Engineer: A histidine at the very end of the chain marks the site on our target, a bacterial plasmid maintenance system killer protein.

The target sequence is: MILSFKDKETESFYHSGKSKVFPQEIQKRALLKLDALSYATNTKDLKAPPSNHLEKLSGNLQGFYNILINAKYRIIFKFDTNAYEVSILDYH

The starting nanobody is: EVQLVESGGGVVQPGRSLRLSCAASGFDLSDANMHWVRQAPGKGLEWIGNIYTDGSTDYNPSLKSLVTISRDDSTNTLYLQMNSLRAEDTAIYYCAKANYYASNNKLGSTLAYWGKGTLVTVSS

This is the structural model for those sequences.
């Protein structure tokens, strides 16, 4: 399950399936990735597919993980038993 | 605490091969993207490549045919294999790990965790 979101835009997008802010071309893929995150029971579940490039982040984002939506957009999240503080960010 | 220790450098003849090691502690290599970077005397930093958590790699196009990055998760050790060494490959070689930050809906990164490096000298 996803217990919380880091920002309102990501939260609204997940619940409605639409966003005015995120590029239309990423929205279907982003929802599929958020669904996969909602079903994950362990972060290792997110190592597949390899295109996720799952990474445990360090520094100012210590405690977060990152998976790719595409070359430019990422999902960051914390994970305990469930995902929380979920956000879609523009990388670069 | 993240610690990285490179080893395996030394003096080698042109045309020979060398494998460098990077011993990691304070985190699992299988959880992090890892990078190799080098600095030739009097030059800036040159990115060599990275290995992703799934084991796939990306390389600097100018070095792609000469280098291979691998890791051994059981020993938490990162490797750089270098072939057909040339005098211009003389450099201090570092393994490195990124720090990440977020600001204004953007995710950024910088290489912030480095070892002390290992010197490779390619000399006839």
């Amino acid at each position: 399950m996803i217990l919380s979101f880091k920002d309102k835009e990501t939260e609204s997008f997940y619940h409605s399936g639409k966003s005015k802010v995120f590029p239309q071309e990423i929205q279907k893929r982003a929802l599929l990735k958020l669904d996969a995150l909602s079903y994950a029971t362990n972060t290792k579940d997110l190592k597949a597919p390899p295109s996720n490039h799952l990474e445990k982040l360090s520094g100012n984002l210590q405690g977060f993980y990152n998976i790719l939506i595409n070359a430019k957009y990422r999902i960051i999240f914390k994970f305990d038993t469930n995902a929380y503080e979920v956000s879609i960010l523009d990388y670069h | 605490e993240v610690q990285l220790v490179e080893s395996g450098g030394g003096v080698v003849q042109p045309g020979r091969s060398l494998r460098l090691s990077c011993a990691a502690s304070g985190f699992d290599l299988s959880d992090a993207n890892m990078h190799w970077v080098r600095q030739a005397p009097g030059k800036g930093l040159e990115w060599i490549g990275n290995i992703y958590t799934d084991g796939s790699t990306d390389y600097n196009p100018s070095l792609k045919s000469l280098v291979t990055i691998s890791r051994d998760d059981s020993t938490n050790t990162l490797y750089l294999q270098m072939n057909s060494l040339r005098a211009e490959d003389t450099a201090i070689y570092y393994c490195a790990k990124a720090n990440y930050y977020a600001s204004n809906n953007k995710l950024g990164s910088t290489l912030a965790y480095w070892g002390k490096g290992t010197l490779v000298t390619v000399s006839s």

Analyst: Every structure and binding effect here is a computational prediction, not a measurement. Each mutant is built on the best design so far, the incumbent, and compared with it.

Engineer: Can the Ala102Lys mutant, in the binder's CDR3 loop, out-bind the starting design?

Analyst: No, it is predicted to fall short. Neither design has a reliable placement on the target, so contacts cannot explain the loss.

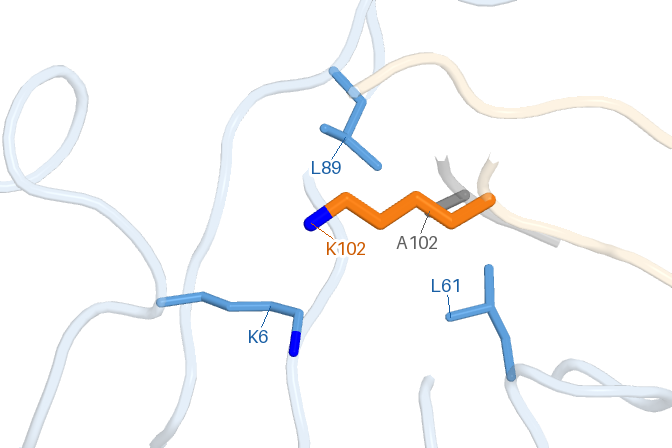
Ala102Lys is shown with target Lys6, Leu61 and Leu89, the old side chain gray, the new one orange and target residues blue. Throughout, dashed lines are the polar contacts of just the one model drawn; only those that persist from model to model count as bonds in the text.

Engineer: How is binding affected by Ser109Val, later in CDR3?

Analyst: Negatively, by prediction. A hydroxyl gives way to a branched hydrophobic group, but the binding geometry remains too uncertain to say why that hurts.

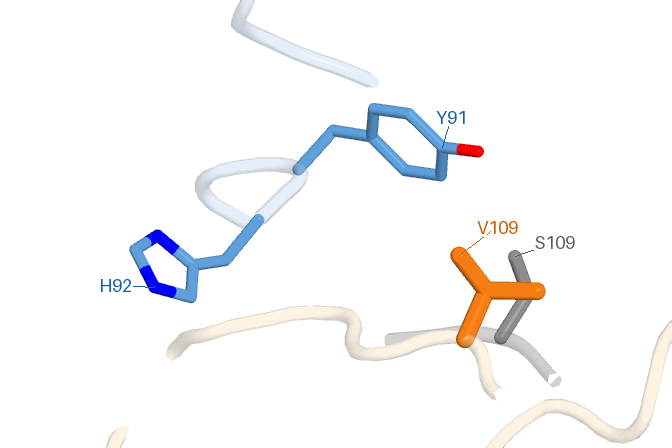
Ser109Val is shown with target Tyr91 and His92.

Engineer: How would you classify the effect of Leu107Ser, also in CDR3?

Analyst: Predicted binding decreases. Losing hydrophobic bulk may be the cost, though there is no dependable pose to support that.

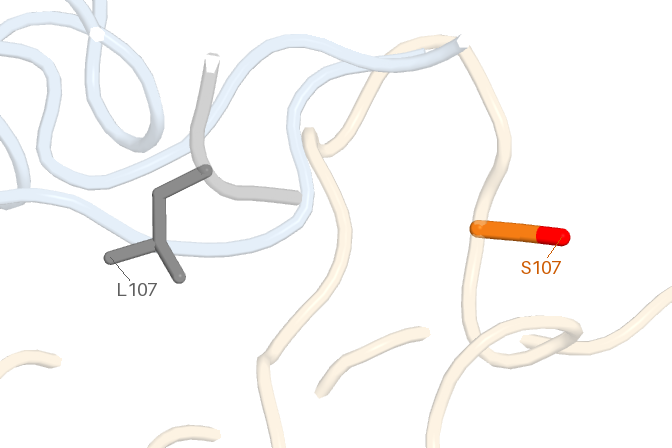
Leu107Ser is shown with the old binder overlaid on the new pose and no target residue near enough to draw.

Engineer: Any binding benefit from Tyr100Gln in the same loop?

Analyst: None, it is a predicted liability. Glutamine is polar but lacks the aromatic ring. Contacts are again unresolved, and the start remains the incumbent.

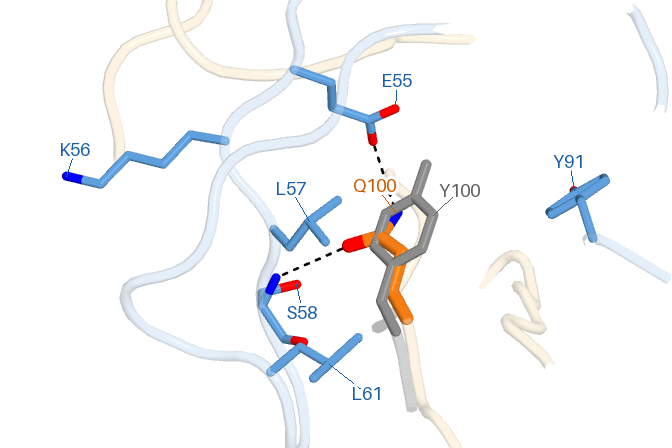
Tyr100Gln is shown with target Glu55, Lys56, Leu57, Ser58, Leu61 and Tyr91.

Engineer: Is binding worse or better with Ala32His, in CDR1?

Analyst: Better, as modelled, and this mutant becomes the incumbent. The nanobody now has a credible pose, with histidine resting against target Lys56 and hydrogen bonding to its backbone. Alanine's side chain cannot make that bond, so it may help anchor CDR1 on this target loop.

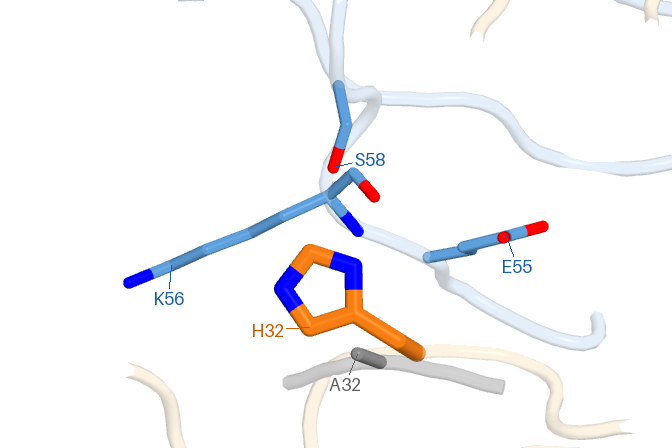
Ala32His is shown with target Glu55, Lys56 and Ser58.

Engineer: Is Asp31Ala, next door, likely to gain or lose affinity?

Analyst: It is predicted to lose affinity, so aspartate stays. Both residues touch target Lys56 and share a backbone hydrogen bond with it, but alanine gives up the salt bridge. That charge pairing probably accounts for the difference.

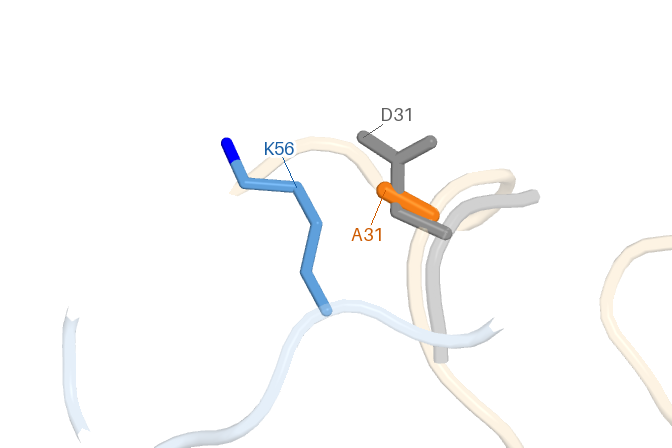
Asp31Ala is shown with target Lys56.

Engineer: Can Ala102Ile, back in CDR3, out-bind the incumbent?

Analyst: Yes, by a large predicted margin, and it is carried forward. Alanine reaches only target Leu61, whereas isoleucine also meets Lys6 and Leu89. Binder Asn99 gains contact with target Ser58 and a hydrogen bond to the Gly59 backbone, while binder Thr53 and Tyr101 lose their packing against target Glu55 and Asn60, respectively. Isoleucine probably fills a largely hydrophobic patch, which would also fit the earlier loss with charged lysine.

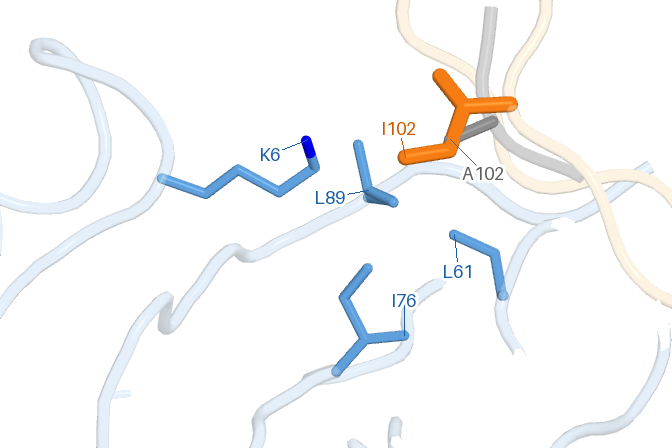
Ala102Ile is shown with target Lys6, Leu61, Ile76 and Leu89.

Engineer: How is binding affected by the adjacent change, Ser103Asp?

Analyst: It isn't, really, in the prediction. Serine has no consistent partner, and aspartate only grazes target His92. Binder Leu107 loses contact with target Ile76 at no evident cost. The incumbent stands.

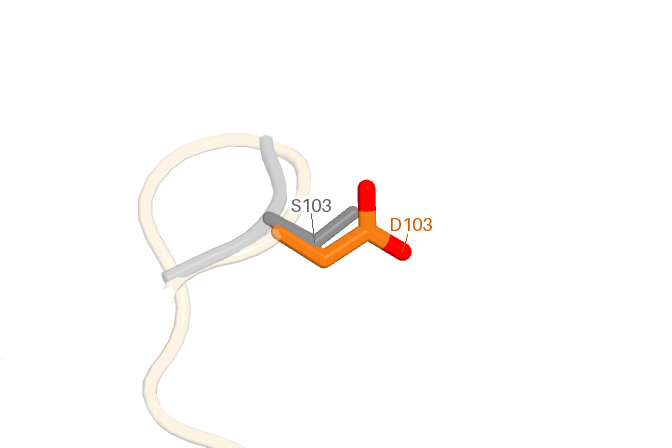
Ser103Asp is shown with no target residue near enough to draw.

Engineer: Is binding increased, decreased or unchanged by Thr53Ile, in CDR2?

Analyst: Sharply decreased, as computed. Threonine hydrogen bonds to the backbone of target Leu54. Isoleucine makes a backbone-to-backbone bond there and lies against Leu54 and Glu55, but has no hydroxyl. A bulkier, nonpolar group seems poorly suited to this stretch of polar backbone.

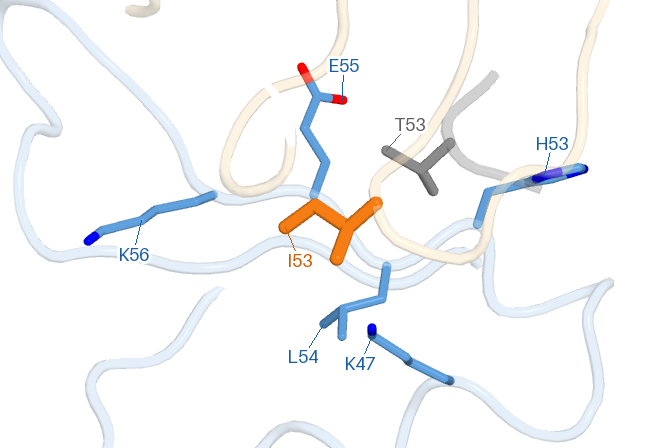
Thr53Ile is shown with target Lys47, His53, Leu54, Glu55 and Lys56.

Engineer: Any binding benefit from Lys106Asn, in CDR3?

Analyst: None, predicted binding suffers. Lysine forms a salt bridge with target Asp90 and touches His92. Asparagine hydrogen bonds to His92 but lets go of Asp90, suggesting that a neutral bond cannot replace the charge pair. Other contacts shift too, including a lost hydrogen bond from binder Ser56 to target His53.

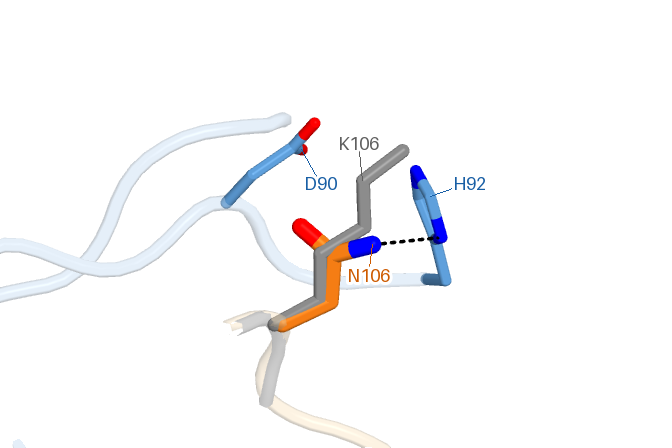
Lys106Asn is shown with target Asp90 and His92.

Engineer: Is binding worse or better with Thr53Ser, in CDR2?

Analyst: Worse, by prediction. Serine keeps the bond to the target Leu54 backbone, yet binder Asn33 and Tyr100 lose hydrogen bonds to target Glu55 and Leu61, respectively, and binder Asn99 slips off target Ser58. Taken with isoleucine, this suggests the position needs both threonine's hydroxyl and its branched shape.

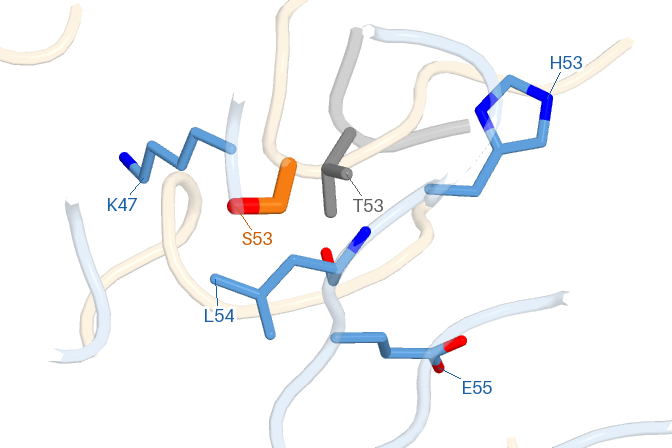
Thr53Ser is shown with target Lys47, His53, Leu54 and Glu55.

Engineer: Would you expect Gly108Glu, in CDR3, to gain or lose affinity?

Analyst: Likely neither, as predicted affinity holds. Glycine just brushes target Tyr91, while glutamate leans on His92. Binder Tyr100 and Tyr101 add contacts with target Tyr91 and Asn60, respectively, but these bring no clear advantage, so glycine stays.

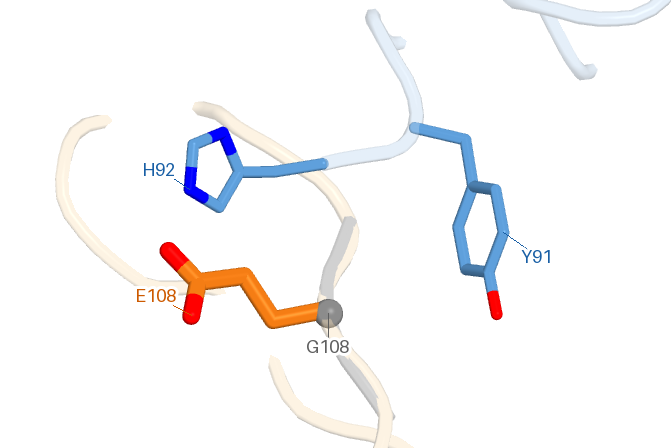
Gly108Glu is shown with target Tyr91 and His92.

Engineer: Can His32Ile, in CDR1, out-bind the incumbent?

Analyst: No, its modelled binding falls short. Isoleucine sits against target Glu55 and Lys56 but cannot make histidine's hydrogen bond to the Lys56 backbone. The salt bridge from binder Asp31 is among the other contacts lost. As with alanine, a purely nonpolar side chain appears insufficient here.

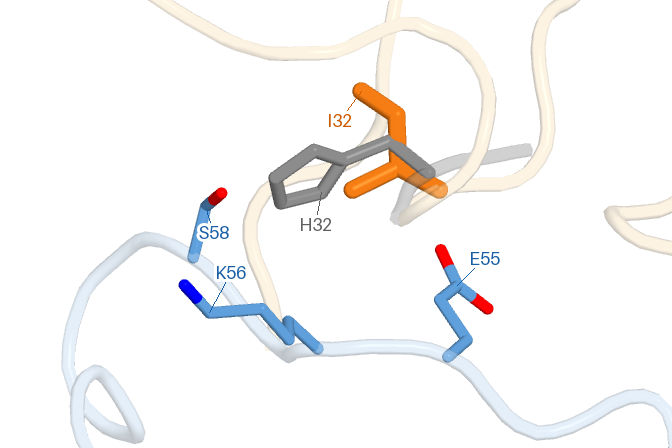
His32Ile is shown with target Glu55, Lys56 and Ser58.

Engineer: How is binding affected by Asp31Tyr, beside it?

Analyst: Hardly at all, as predicted, so aspartate remains. Tyrosine loses the salt bridge to target Lys56 but keeps the packing and backbone bond there. It adds a hydrogen bond to target Thr43 and contacts with Lys47, Leu54 and Tyr65. These plausibly repay the lost charge pair, which alanine cannot do.

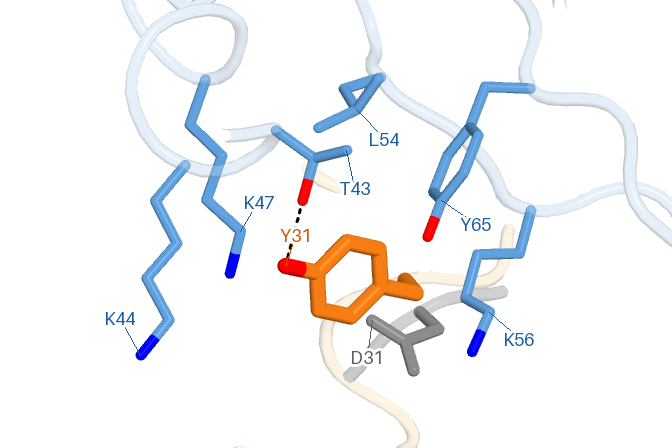
Asp31Tyr is shown with target Thr43, Lys44, Lys47, Leu54, Lys56 and Tyr65.

Engineer: How would you classify the effect of Asp54Thr, in CDR2?

Analyst: Predicted binding increases, making this the incumbent. Both residues lie against target Pro50 and His53, but threonine adds a hydrogen bond to His53 as binder Ser56 loses its own. Binder Thr53 also regains contact with target Glu55. A small neutral hydroxyl side chain may simply fit beside the histidine better than a carboxylate.

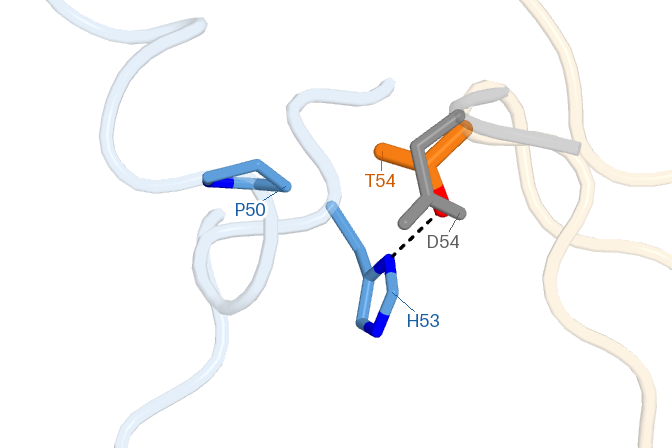
Asp54Thr is shown with target Pro50 and His53.

Engineer: Any binding benefit from Tyr100Phe, in CDR3?

Analyst: None, it is a computed liability. Phenylalanine preserves the packing against target Glu55, Leu57 and Leu61 and the backbone bonds with Ser58, Asn60 and Leu61. Only the hydrogen bond to Glu55 disappears, which points to the value of tyrosine's hydroxyl.

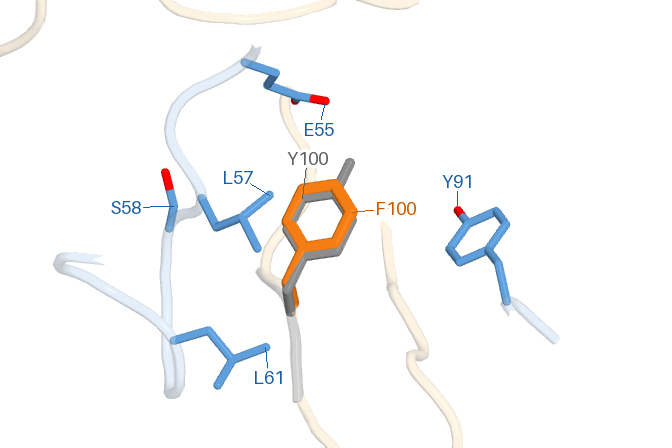
Tyr100Phe is shown with target Glu55, Leu57, Ser58, Leu61 and Tyr91.

Engineer: Is the neighbouring change, Tyr101Asp, likely to gain or lose affinity?

Analyst: It is expected to lose affinity. Tyrosine only skims target Asn60 and Leu61, while aspartate contacts Asn60 and hydrogen bonds to it. Binder Leu107 leaves target Ile76, but that also happens in mutants that tie, so the contacts do not explain this result.

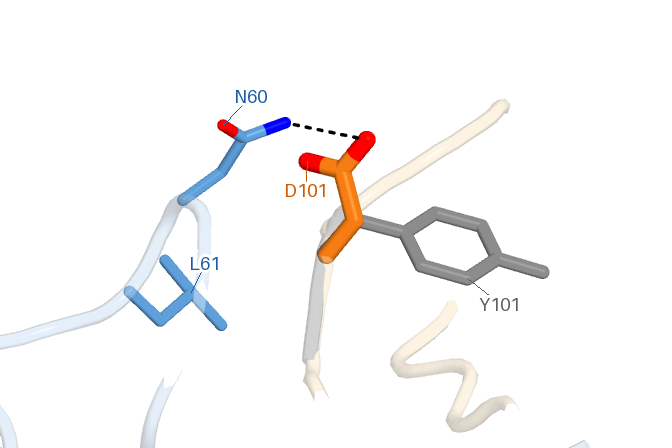
Tyr101Asp is shown with target Asn60 and Leu61.

Engineer: Which design comes out best overall?

Analyst: Ala32His+Asp54Thr+Ala102Ile, which has a confidently modelled interface and is predicted to bind far better than the start.

Its sequence is: EVQLVESGGGVVQPGRSLRLSCAASGFDLSDHNMHWVRQAPGKGLEWIGNIYTTGSTDYNPSLKSLVTISRDDSTNTLYLQMNSLRAEDTAIYYCAKANYYISNNKLGSTLAYWGKGTLVTVSS

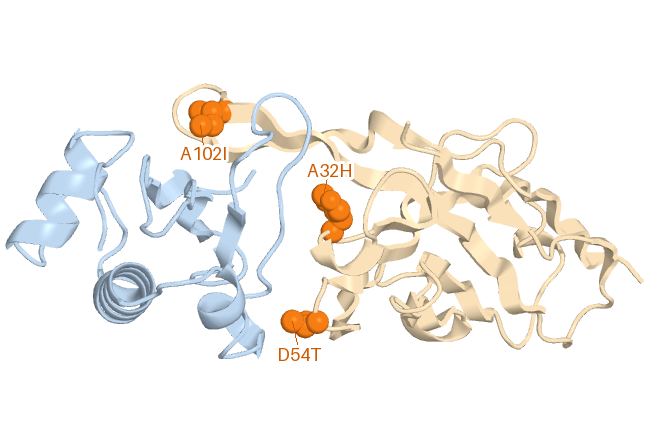
The whole complex shows the target in pale blue and the binder in pale orange, with side chains that differ from the start as orange spheres.

Engineer: What does this target want from a binder?

Analyst: The predictions favor precise hydrogen bonding along the target loop from His53 to Leu61. On the binder, that means His32 for the target's Lys56 backbone, Thr53 for its Leu54 backbone, Thr54 for its His53, and Tyr100, with both ring and hydroxyl, for its Glu55. Binder position 31 does about equally well with aspartate's salt bridge or tyrosine's broader contact.

They also favor hydrophobic bulk in CDR3, with Ile102 against target Leu61 and Leu89, and Leu107 against target Arg74, Ile76, Leu89 and Tyr91. Nearby, binder Lys106 pairs with target Asp90, and binder Ser109 hydrogen bonds to target Tyr91.

Binder positions 103 and 108 accept the acidic residues tried, without predicted gain. The predictions argue against lysine at 102, aspartate at 101, alanine at 31, trimming Thr53, Tyr100 or Leu107, removing the charge at 106, and putting purely hydrophobic side chains at 32, 53 or 109.